# Fitting an antibody to a TusA family sulfurtransferase

How do you grip a surface where greasy side chains lie right beside charged ones? Covering the hydrocarbon releases water, but covering a charge is costly unless you supply a partner. That is the problem on our target, a TusA family sulfurtransferase from the TACK group, where the site spans strands and a helix. Every structure and binding outcome here comes from a predictive model, and none is measured.

The target sequence: MDIEKLDVRGKMCPLPVAFTKRKLDAMASGQLLEVTGEGELEFDNVQRWVKNQGHEVVEASRSGGEFKVLVKKR

Our starting antibody Fv: VH: QVQLQQSGPELVRPGVSVKISCKGSGYDNNLYSMHWVKQSHAKSLEWIGVFRLYFNVINYNQKFKGRATMTVDKSSSTAYMELARLTSEDSAIYYCAREDLLTDGPPGMQYWGQGTSVTVSS VL: DIVLTQSPASLAVSLGQRATISCRASESVIYLDDNEFNWFQQKPGQPPKLLISAASKLASGVPARFIGSGSGTDFSLNIHPVEEDDTAMYFCQQYLNFRYTFGGGTKLEIK

Predicted structure:
Amino acid sequence: MDIEKLDVRGKMCPLPVAFTKRKLDAMASGQLLEVTGEGELEFDNVQRWVKNQGHEVVEASRSGGEFKVLVKKR
Amino acid sequence: QVQLQQSGPELVRPGVSVKISCKGSGYDNNLYSMHWVKQSHAKSLEWIGVFRLYFNVINYNQKFKGRATMTVDKSSSTAYMELARLTSEDSAIYYCAREDLLTDGPPGMQYWGQGTSVTVSS
Amino acid sequence: DIVLTQSPASLAVSLGQRATISCRASESVIYLDDNEFNWFQQKPGQPPKLLISAASKLASGVPARFIGSGSGTDFSLNIHPVEEDDTAMYFCQQYLNFRYTFGGGTKLEIK
């Protein structure tokens, strides 16, 4: 299974969400995207935005100031 | 369908360790989590921990941290939970429970092993 | 850790009537507008079975007469109409921040 990847570490609000949106817009329904970023606020922001758009947060984890979120495109 | 087969009953003395296995069947991918749950004589359920395979992250219940060790052998599709320094309070049934991340239904612990009875006696 | 307190500890309900099981969390279990909260059924001699997730979403194969409701700290499971096959233990569970805890369980008997 191919999982798309997006690295938004080093990006400040609102760029993590904006890049996540741009990447998901180019993907087909049901495809998976792994987003790597940093910061507790952006961890929540990415997940909230993803949910609000109707995508699914499949898995999420935060460690050492960095985060990963696995998203299933609606 | 996912099926989980646990290792057989254990009768052990206080102070030793026990290692319980939980073998899955079918194609193994890493888009799941494996939980371990203790059920004591009072029927109460205690969560021991979860191994989240996709991100390779382990979370332990603080009560078991330092005594419980969860591992997964991907080549054999087998999860393990080792519990050290056993006392009579550890006598219980231990379950593995699998949570698939990609499912048509709601998320949760959808698949459970049959349980492994551990008896700690002096 | 978040403590879940179930009530009652046991109840007996006549066939066809309503069973109501309550679960109270010591603090809110909401993360990003979702309740991190499940219900399980455990029949004698069997492992637990996922009944309801996210407070109100039925697991696969669970009949609609099982209704989960509530949010934040107060949750209930309603079974109506109660059938013979519903004799079991019922457990609530929360998993906020991947720290899972269970309620103490409720034994349901059909009279």
């Amino acid at each position: 299974m191919d999982i798309e990847k997006l690295d938004v570490r080093g990006k400040m609000c609102p760029l993590p969400v904006a890049f996540t949106k741009r990447k998901l817009d180019a993907m087909a329904s049901g495809q998976l995207l792994e987003v790597t970023g940093e910061g507790e606020l952006e961890f929540d922001n990415v997940q909230r935005w993803v949910k609000n758009q109707g995508h699914e947060v499949v898995e999420a984890s935060r460690s050492g100031g960095e985060f990963k979120v696995l998203v299933k495109k609606r | 369908q996912v099926q989980l087969q646990q290792s057989g009953p254990e009768l052990v003395r206080p102070g030793v360790s026990v290692k319980i296995s939980c073998k899955g069947s079918g194609y193994d991918n890493n888009l799941y989590s494996m939980h371990w749950v203790k059920q004591s004589h009072a029927k109460s359920l205690e969560w021991i921990g979860v191994f989240r395979l996709y991100f390779n992250v382990i979370n332990y219940n603080q009560k078991f941290k330092g005594r419980a060790t969860m591992t997964v052998d991907k080549s054999s599709s087998t999860a393990y939970m080792e519990l050290a320094r056993l006392t009579s309070e550890d006598s219980a049934i231990y379950y593995c429970a699998r949570e698939d991340l990609l499912t048509d239904g709601p998320p949760g612990m959808q698949y459970w092993g049959q349980g492994t009875s551990v008896t700690v006696s002096s | 850790d978040i403590v879940l307190t179930q009530s009652p500890a046991s109840l007996a309900v006549s066939l066809g009537q309503r069973a109501t099981i309550s679960c109270r969390a010591s603090e809110s279990v909401i993360y990003l507008d979702d309740n991190e909260f499940n219900w399980f059924q455990q029949k004698p001699g069997q492992p637990p079975k996922l009944l309801i997730s996210a407070a109100s979403k039925l697991a696969s194969g669970v009949p609609a007469r099982f209704i989960g409701s509530g949010s934040g700290t107060d949750f209930s499971l309603n079974i109506h109409p109660v059938e013979e096959d519903d004799t079991a233990m019922y457990f609530c569970q929360q998993y906020l921040n991947f720290r899972y805890t269970f309620g103490g369980g409720t034994k349901l008997e059909i009279k």

H: marks the heavy chain and L: the light chain, while target residues have no prefix. Numbering runs sequentially along each chain, without an antibody scheme.

At the outset, the heavy chain covers the strands around V58, E59 and L70, and the first light-chain loop meets the helix at Q47 and K51. Each round is built on, and compared with, the best design so far.

## Round 1: H:L31V and L:L32D

We begin with L to V at position H:31 and L to D at position L:32. The heavy-chain leucine grazes M1, L32 and L70, while the light-chain one rests against Q47.

Together, these are predicted to weaken binding sharply, so we keep the starting design. The model cannot place the variant reliably. Putting a charge where leucine packs may be costly, but this round cannot separate the replacements.

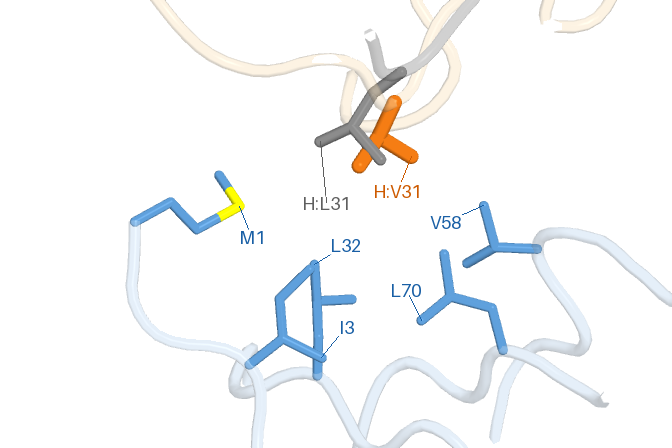
L to V at position H:31 near M1, L32, V58 and L70, with the old side chain gray, the new one orange and target residues blue. Only one of the repeated predictions is pictured each time, with dashes for its possible hydrogen bonds; the text follows the consensus of the predictions, so the two can differ.

## Round 2: L:E36Q

Next is E to Q at position L:36, where the glutamate has no lasting target contact.

The modelled interaction is essentially unchanged, and we leave the replacement aside. Glutamine makes no steady contact either, so this charge seems to matter little.

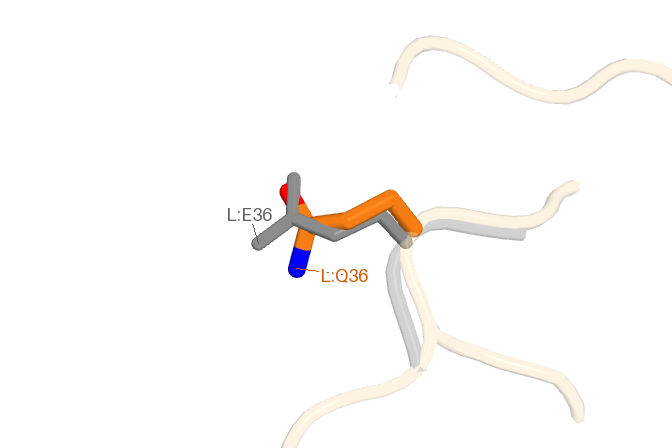
E to Q at position L:36, with no target residue near enough to draw.

## Round 3: H:S33G and L:Y31S

Now take S to G at position H:33 and Y to S at position L:31. The serine brushes E59, and the tyrosine both packs against and hydrogen-bonds to D44 and Q47.

The modelled interaction gets much weaker, and we discard the pair. No dependable complex emerges. Serine retains a hydroxyl but probably lacks tyrosine's reach, and glycine could also loosen the heavy-chain loop.

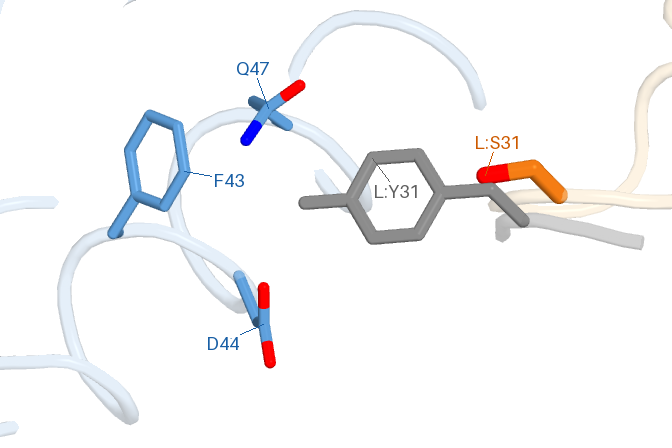
Y to S at position L:31, beside F43, D44 and Q47.

## Round 4: H:S33L, L:E36Q and L:F98Y

Here we combine S to L at position H:33, E to Q at position L:36 and F to Y at position L:98. The serine skims E59, the phenylalanine skims E59 and A60, and the glutamate has no steady partner.

This combination is predicted to strengthen binding and becomes the best design so far. Why is unclear: the new residues make the same marginal contacts, and H:F55 even loses its packing against E34 and V69. Since the glutamine made no difference alone, the other replacements are likelier contributors.

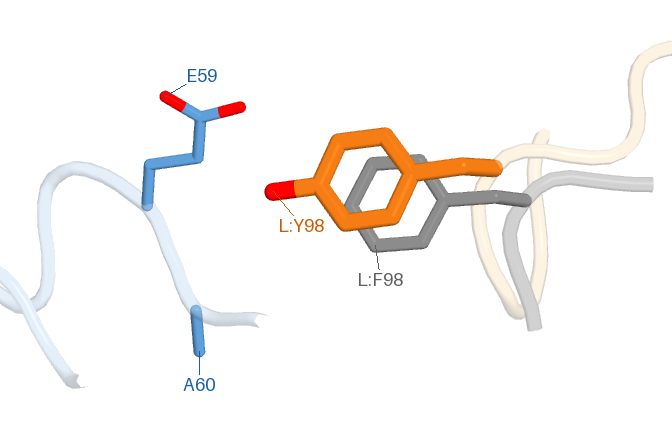
F to Y at position L:98, next to E59 and A60.

## Round 5: L:Y31V

Consider Y to V at position L:31. The tyrosine hydrogen-bonds to D44 and Q47 and leans on Q47.

Predicted binding weakens, so tyrosine stays. Valine makes no lasting contact. Like serine earlier, it is probably too short to reach the helix, and it cannot offer a side-chain hydrogen bond.

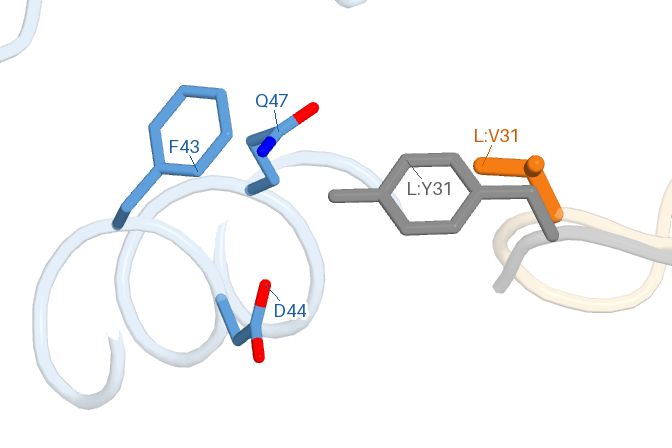
Y to V at position L:31, shown with F43, D44 and Q47.

## Round 6: L:D33E and L:D34Q

We try D to E at position L:33 with D to Q at position L:34. These aspartates form salt bridges with R48 and K51, respectively.

The modelled interaction gets weaker, and both aspartates remain. The glutamate finds no steady partner, the glutamine only grazes K51, and the backbone hydrogen bond from L:L32 to K51 disappears. Glutamate keeps the charge yet loses the bridge, which suggests that geometry matters too.

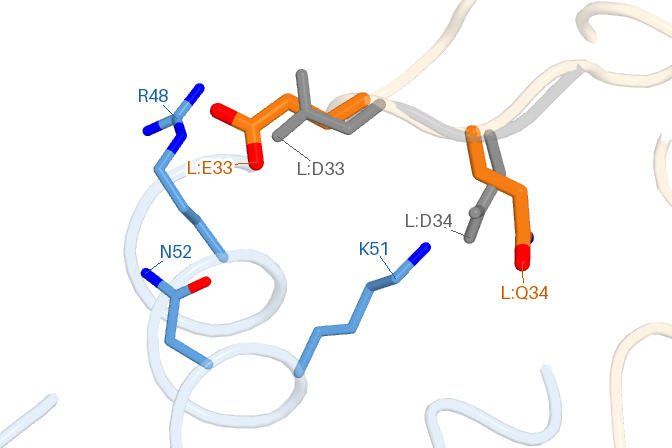
D to E at position L:33 and D to Q at position L:34, near R48, K51 and N52.

## Round 7: L:L32K

What about L to K at position L:32? This leucine lies against Q47, R48 and K51, and its backbone hydrogen-bonds to K51.

The replacement is predicted to weaken binding greatly, and we drop it. Lysine gains a salt bridge to D44, packs against D44 and Q47, and keeps the backbone bond. But packing against R48 and K51 goes, and L:Y31 loses its D44 bond and Q47 packing. The new bridge apparently cannot repay those losses.

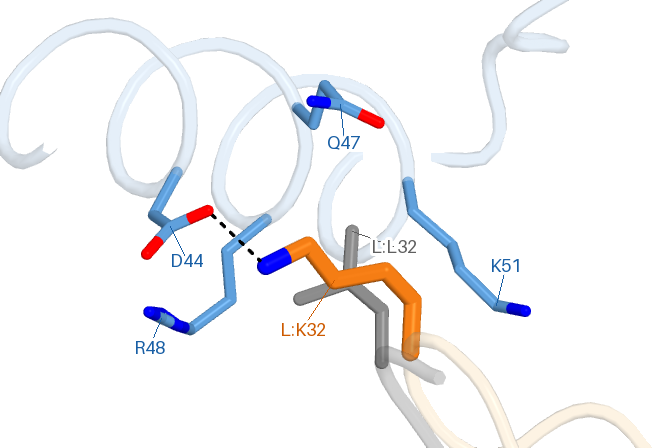
L to K at position L:32, among D44, Q47, R48 and K51.

## Round 8: L:L32W, L:D34Q and L:Y98N

This round brings L to W at position L:32, D to Q at position L:34 and Y to N at position L:98. The leucine contacts Q47, R48 and K51, the aspartate pairs with K51, and the tyrosine brushes E59 and A60.

Modelled binding becomes far weaker, so none is kept. Tryptophan covers Q47 and R48 but loses K51, and the other newcomers make no steady contact. Hydrogen bonds also vanish from H:R52 to A60 and from L:Y31 to D44 and Q47, suggesting a disturbance across the interface.

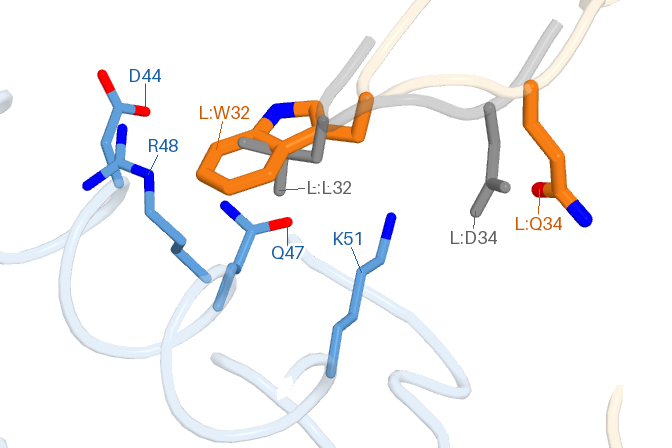
L to W at position L:32 and D to Q at position L:34, with D44, Q47, R48 and K51.

## Round 9: H:Y54H, H:F55Y and L:L32A

Next come Y to H at position H:54, F to Y at position H:55 and L to A at position L:32. The tyrosine covers I3, E34 and L70 and hydrogen-bonds to E34. The phenylalanine lies over E59, A60, S61 and K68, and the leucine over Q47, R48 and K51.

The set is predicted to weaken binding severely, and we move on without it. The variant's placement is uncertain. More polar rings and a shortened leucine could erode packing on both strands and helix.

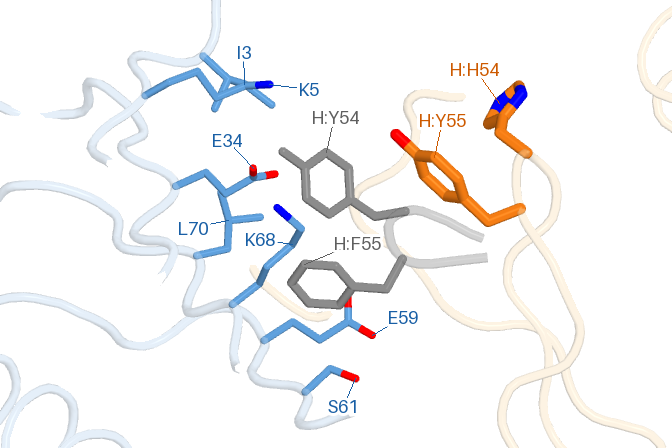
Y to H at position H:54 and F to Y at position H:55, overlaid on the earlier pose near I3, E34, E59, K68 and L70.

## Round 10: H:R52L and L:L32H

Now we pair R to L at position H:52 with L to H at position L:32. The arginine packs against E59, forms a salt bridge with it and hydrogen-bonds to the A60 backbone. The leucine sits against Q47, R48 and K51.

The modelled interaction gets far weaker, and the pair is dropped. There is no trustworthy structure to inspect. Leucine cannot supply arginine's polar bonds, a plausible cause, although histidine may contribute.

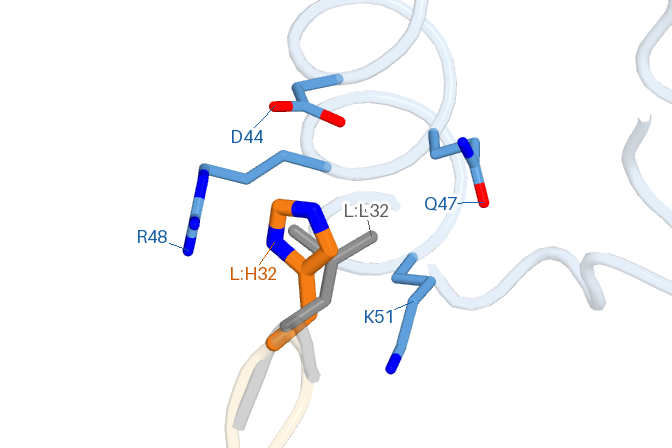
L to H at position L:32, superimposed on the earlier pose beside D44, Q47, R48 and K51.

## Round 11: H:L31V

We return to L to V at position H:31, this time alone. The leucine makes only glancing contact with L32 and L70.

Valine is predicted to strengthen binding and joins the best design so far. It packs against L70, H:N29 meets M1, and L:Y98 gains a hydrogen bond to the A60 backbone, although L:Y31 loses its bond to D44. The compact side chain may let the antibody settle more snugly. This casts suspicion on the aspartate in round 1, though the background differs.

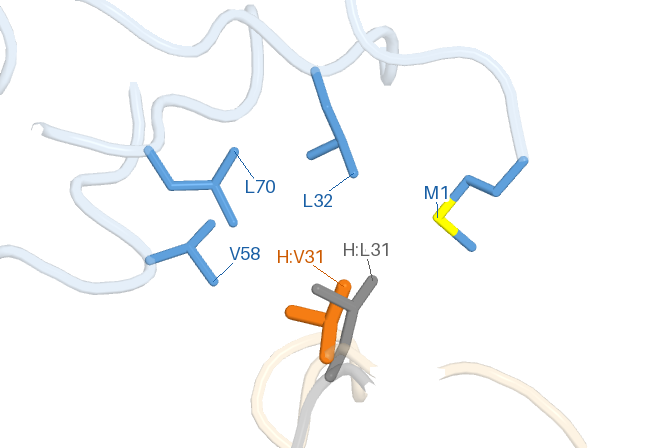
L to V at position H:31, facing M1, L32, V58 and L70.

## Round 12: H:Y54F, H:L102Y and L:D34T

Take Y to F at position H:54, L to Y at position H:102 and D to T at position L:34. The tyrosine covers I3, E34 and L70 and bonds to E34, the leucine touches M1, L32 and V58, and the aspartate pairs with K51.

Predicted binding stays about level, and we carry none forward. Phenylalanine keeps the packing without the hydrogen bond. The new tyrosine trades V58 for K72 and bonds to the G30 backbone, while threonine hydrogen-bonds to K51. Elsewhere, L:L32 gains V57 and H:L101 loses V58. Gains and losses may simply cancel.

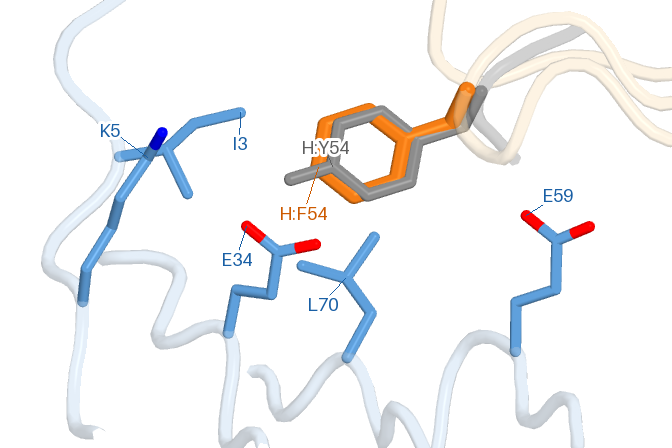
Y to F at position H:54, alongside I3, K5, E34, E59 and L70.

## Round 13: H:N56G, H:Q110N and L:Y98F

Here are N to G at position H:56, Q to N at position H:110 and Y to F at position L:98. Neither heavy-chain residue has a steady target contact, while the tyrosine rests on E59 and bonds to the A60 backbone.

The modelled interaction gets much weaker, so all are set aside. The model settles on no reliable arrangement. Losing the hydroxyl may hurt, but the starting design has phenylalanine here, so altered heavy-chain loops could also be responsible.

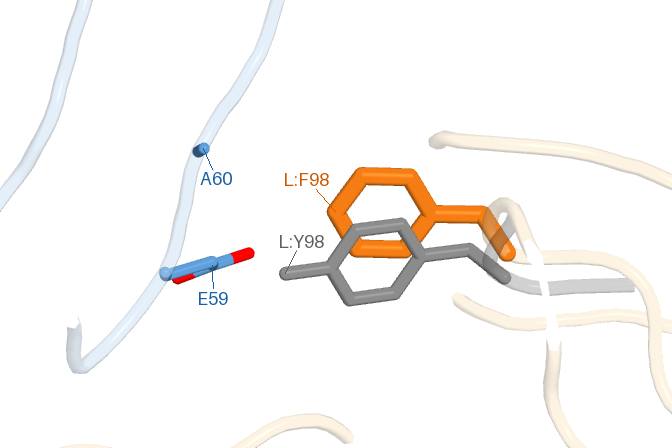
Y to F at position L:98, laid over the earlier pose by E59 and A60.

## Round 14: H:L101Y

We turn to L to Y at position H:101, where leucine nestles against V58 and E59.

This is predicted to weaken binding substantially, and leucine stays. Tyrosine holds only V58, while H:R52 stops packing against E59 and H:L102 leaves V58. H:L33 gains E59 and L:Y31 regains its D44 bond, but these seem insufficient. The ring probably crowds its neighbors.

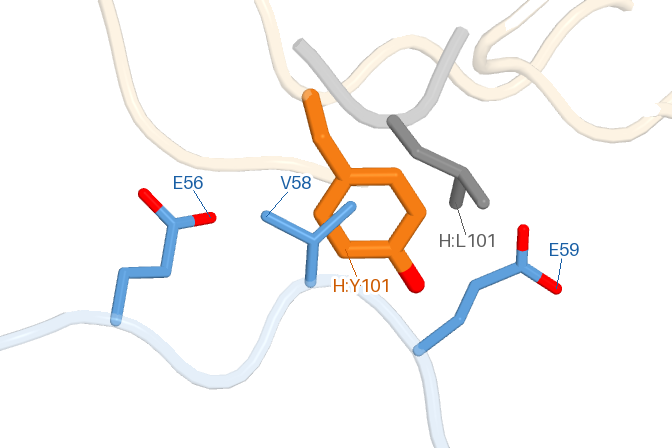
L to Y at position H:101, near E56, V58 and E59.

## Round 15: H:Y32I and L:V29L

Consider Y to I at position H:32 with V to L at position L:29. Neither original residue touches the target steadily.

The modelled interaction gets stronger, and we keep both. The new side chains also lack steady contacts, but H:V31 now reaches V58, while H:N29 leaves M1. The effect may come through loop shape, and we cannot credit either replacement alone.

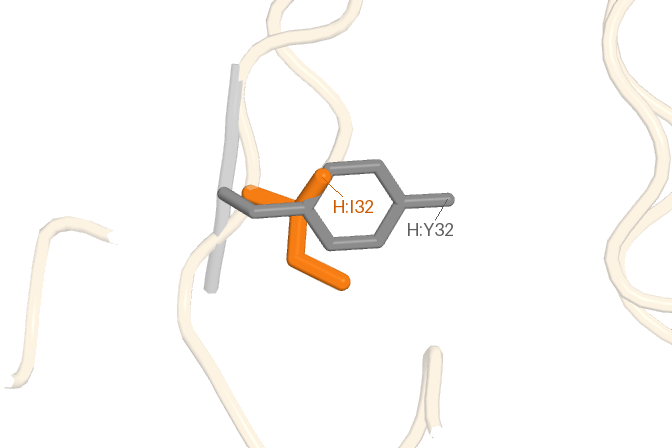
Y to I at position H:32, with no target residue within drawing range.

## What this target wants

The round 15 design is the best overall, carrying H:V31, H:I32, H:L33, L:L29, L:Q36 and L:Y98. Its interface is confidently modelled, and it is predicted to bind far more strongly than the start.

Its sequence: VH: QVQLQQSGPELVRPGVSVKISCKGSGYDNNVILMHWVKQSHAKSLEWIGVFRLYFNVINYNQKFKGRATMTVDKSSSTAYMELARLTSEDSAIYYCAREDLLTDGPPGMQYWGQGTSVTVSS VL: DIVLTQSPASLAVSLGQRATISCRASESLIYLDDNQFNWFQQKPGQPPKLLISAASKLASGVPARFIGSGSGTDFSLNIHPVEEDDTAMYFCQQYLNYRYTFGGGTKLEIK

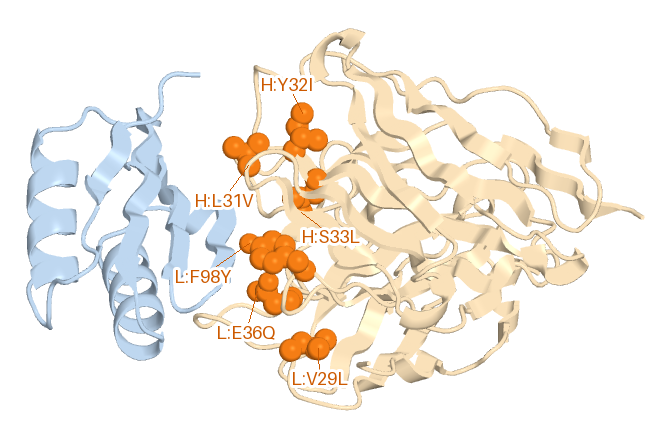
The final complex, with the target pale blue, the binder pale orange and side chains that differ from the start as orange spheres.

On the strands, the predictions favor modest hydrophobic side chains: H:V31 against V58 and L70, and H:L101 against V58 and E59, where tyrosine is best avoided. H:L102 covers L32 and V58, and the rings of H:Y54 and H:F55 pack nearby. Some latitude appears at H:54 and H:102, though only in combination. H:R52 supplies a positive partner for E59, and both it and L:Y98 bond to the A60 backbone.

On the helix, they favor a long hydrogen-bonding side chain, L:Y31, for Q47, with leucine at L:32 and aspartates at L:33 and L:34 facing R48 and K51. Avoid shortening L:31 or putting lysine at L:32, and be wary of other replacements for that leucine, since every variant lacking it is predicted to bind much more weakly. Above all, the predictions favor a closer fit that preserves these partnerships over a new contact that displaces them.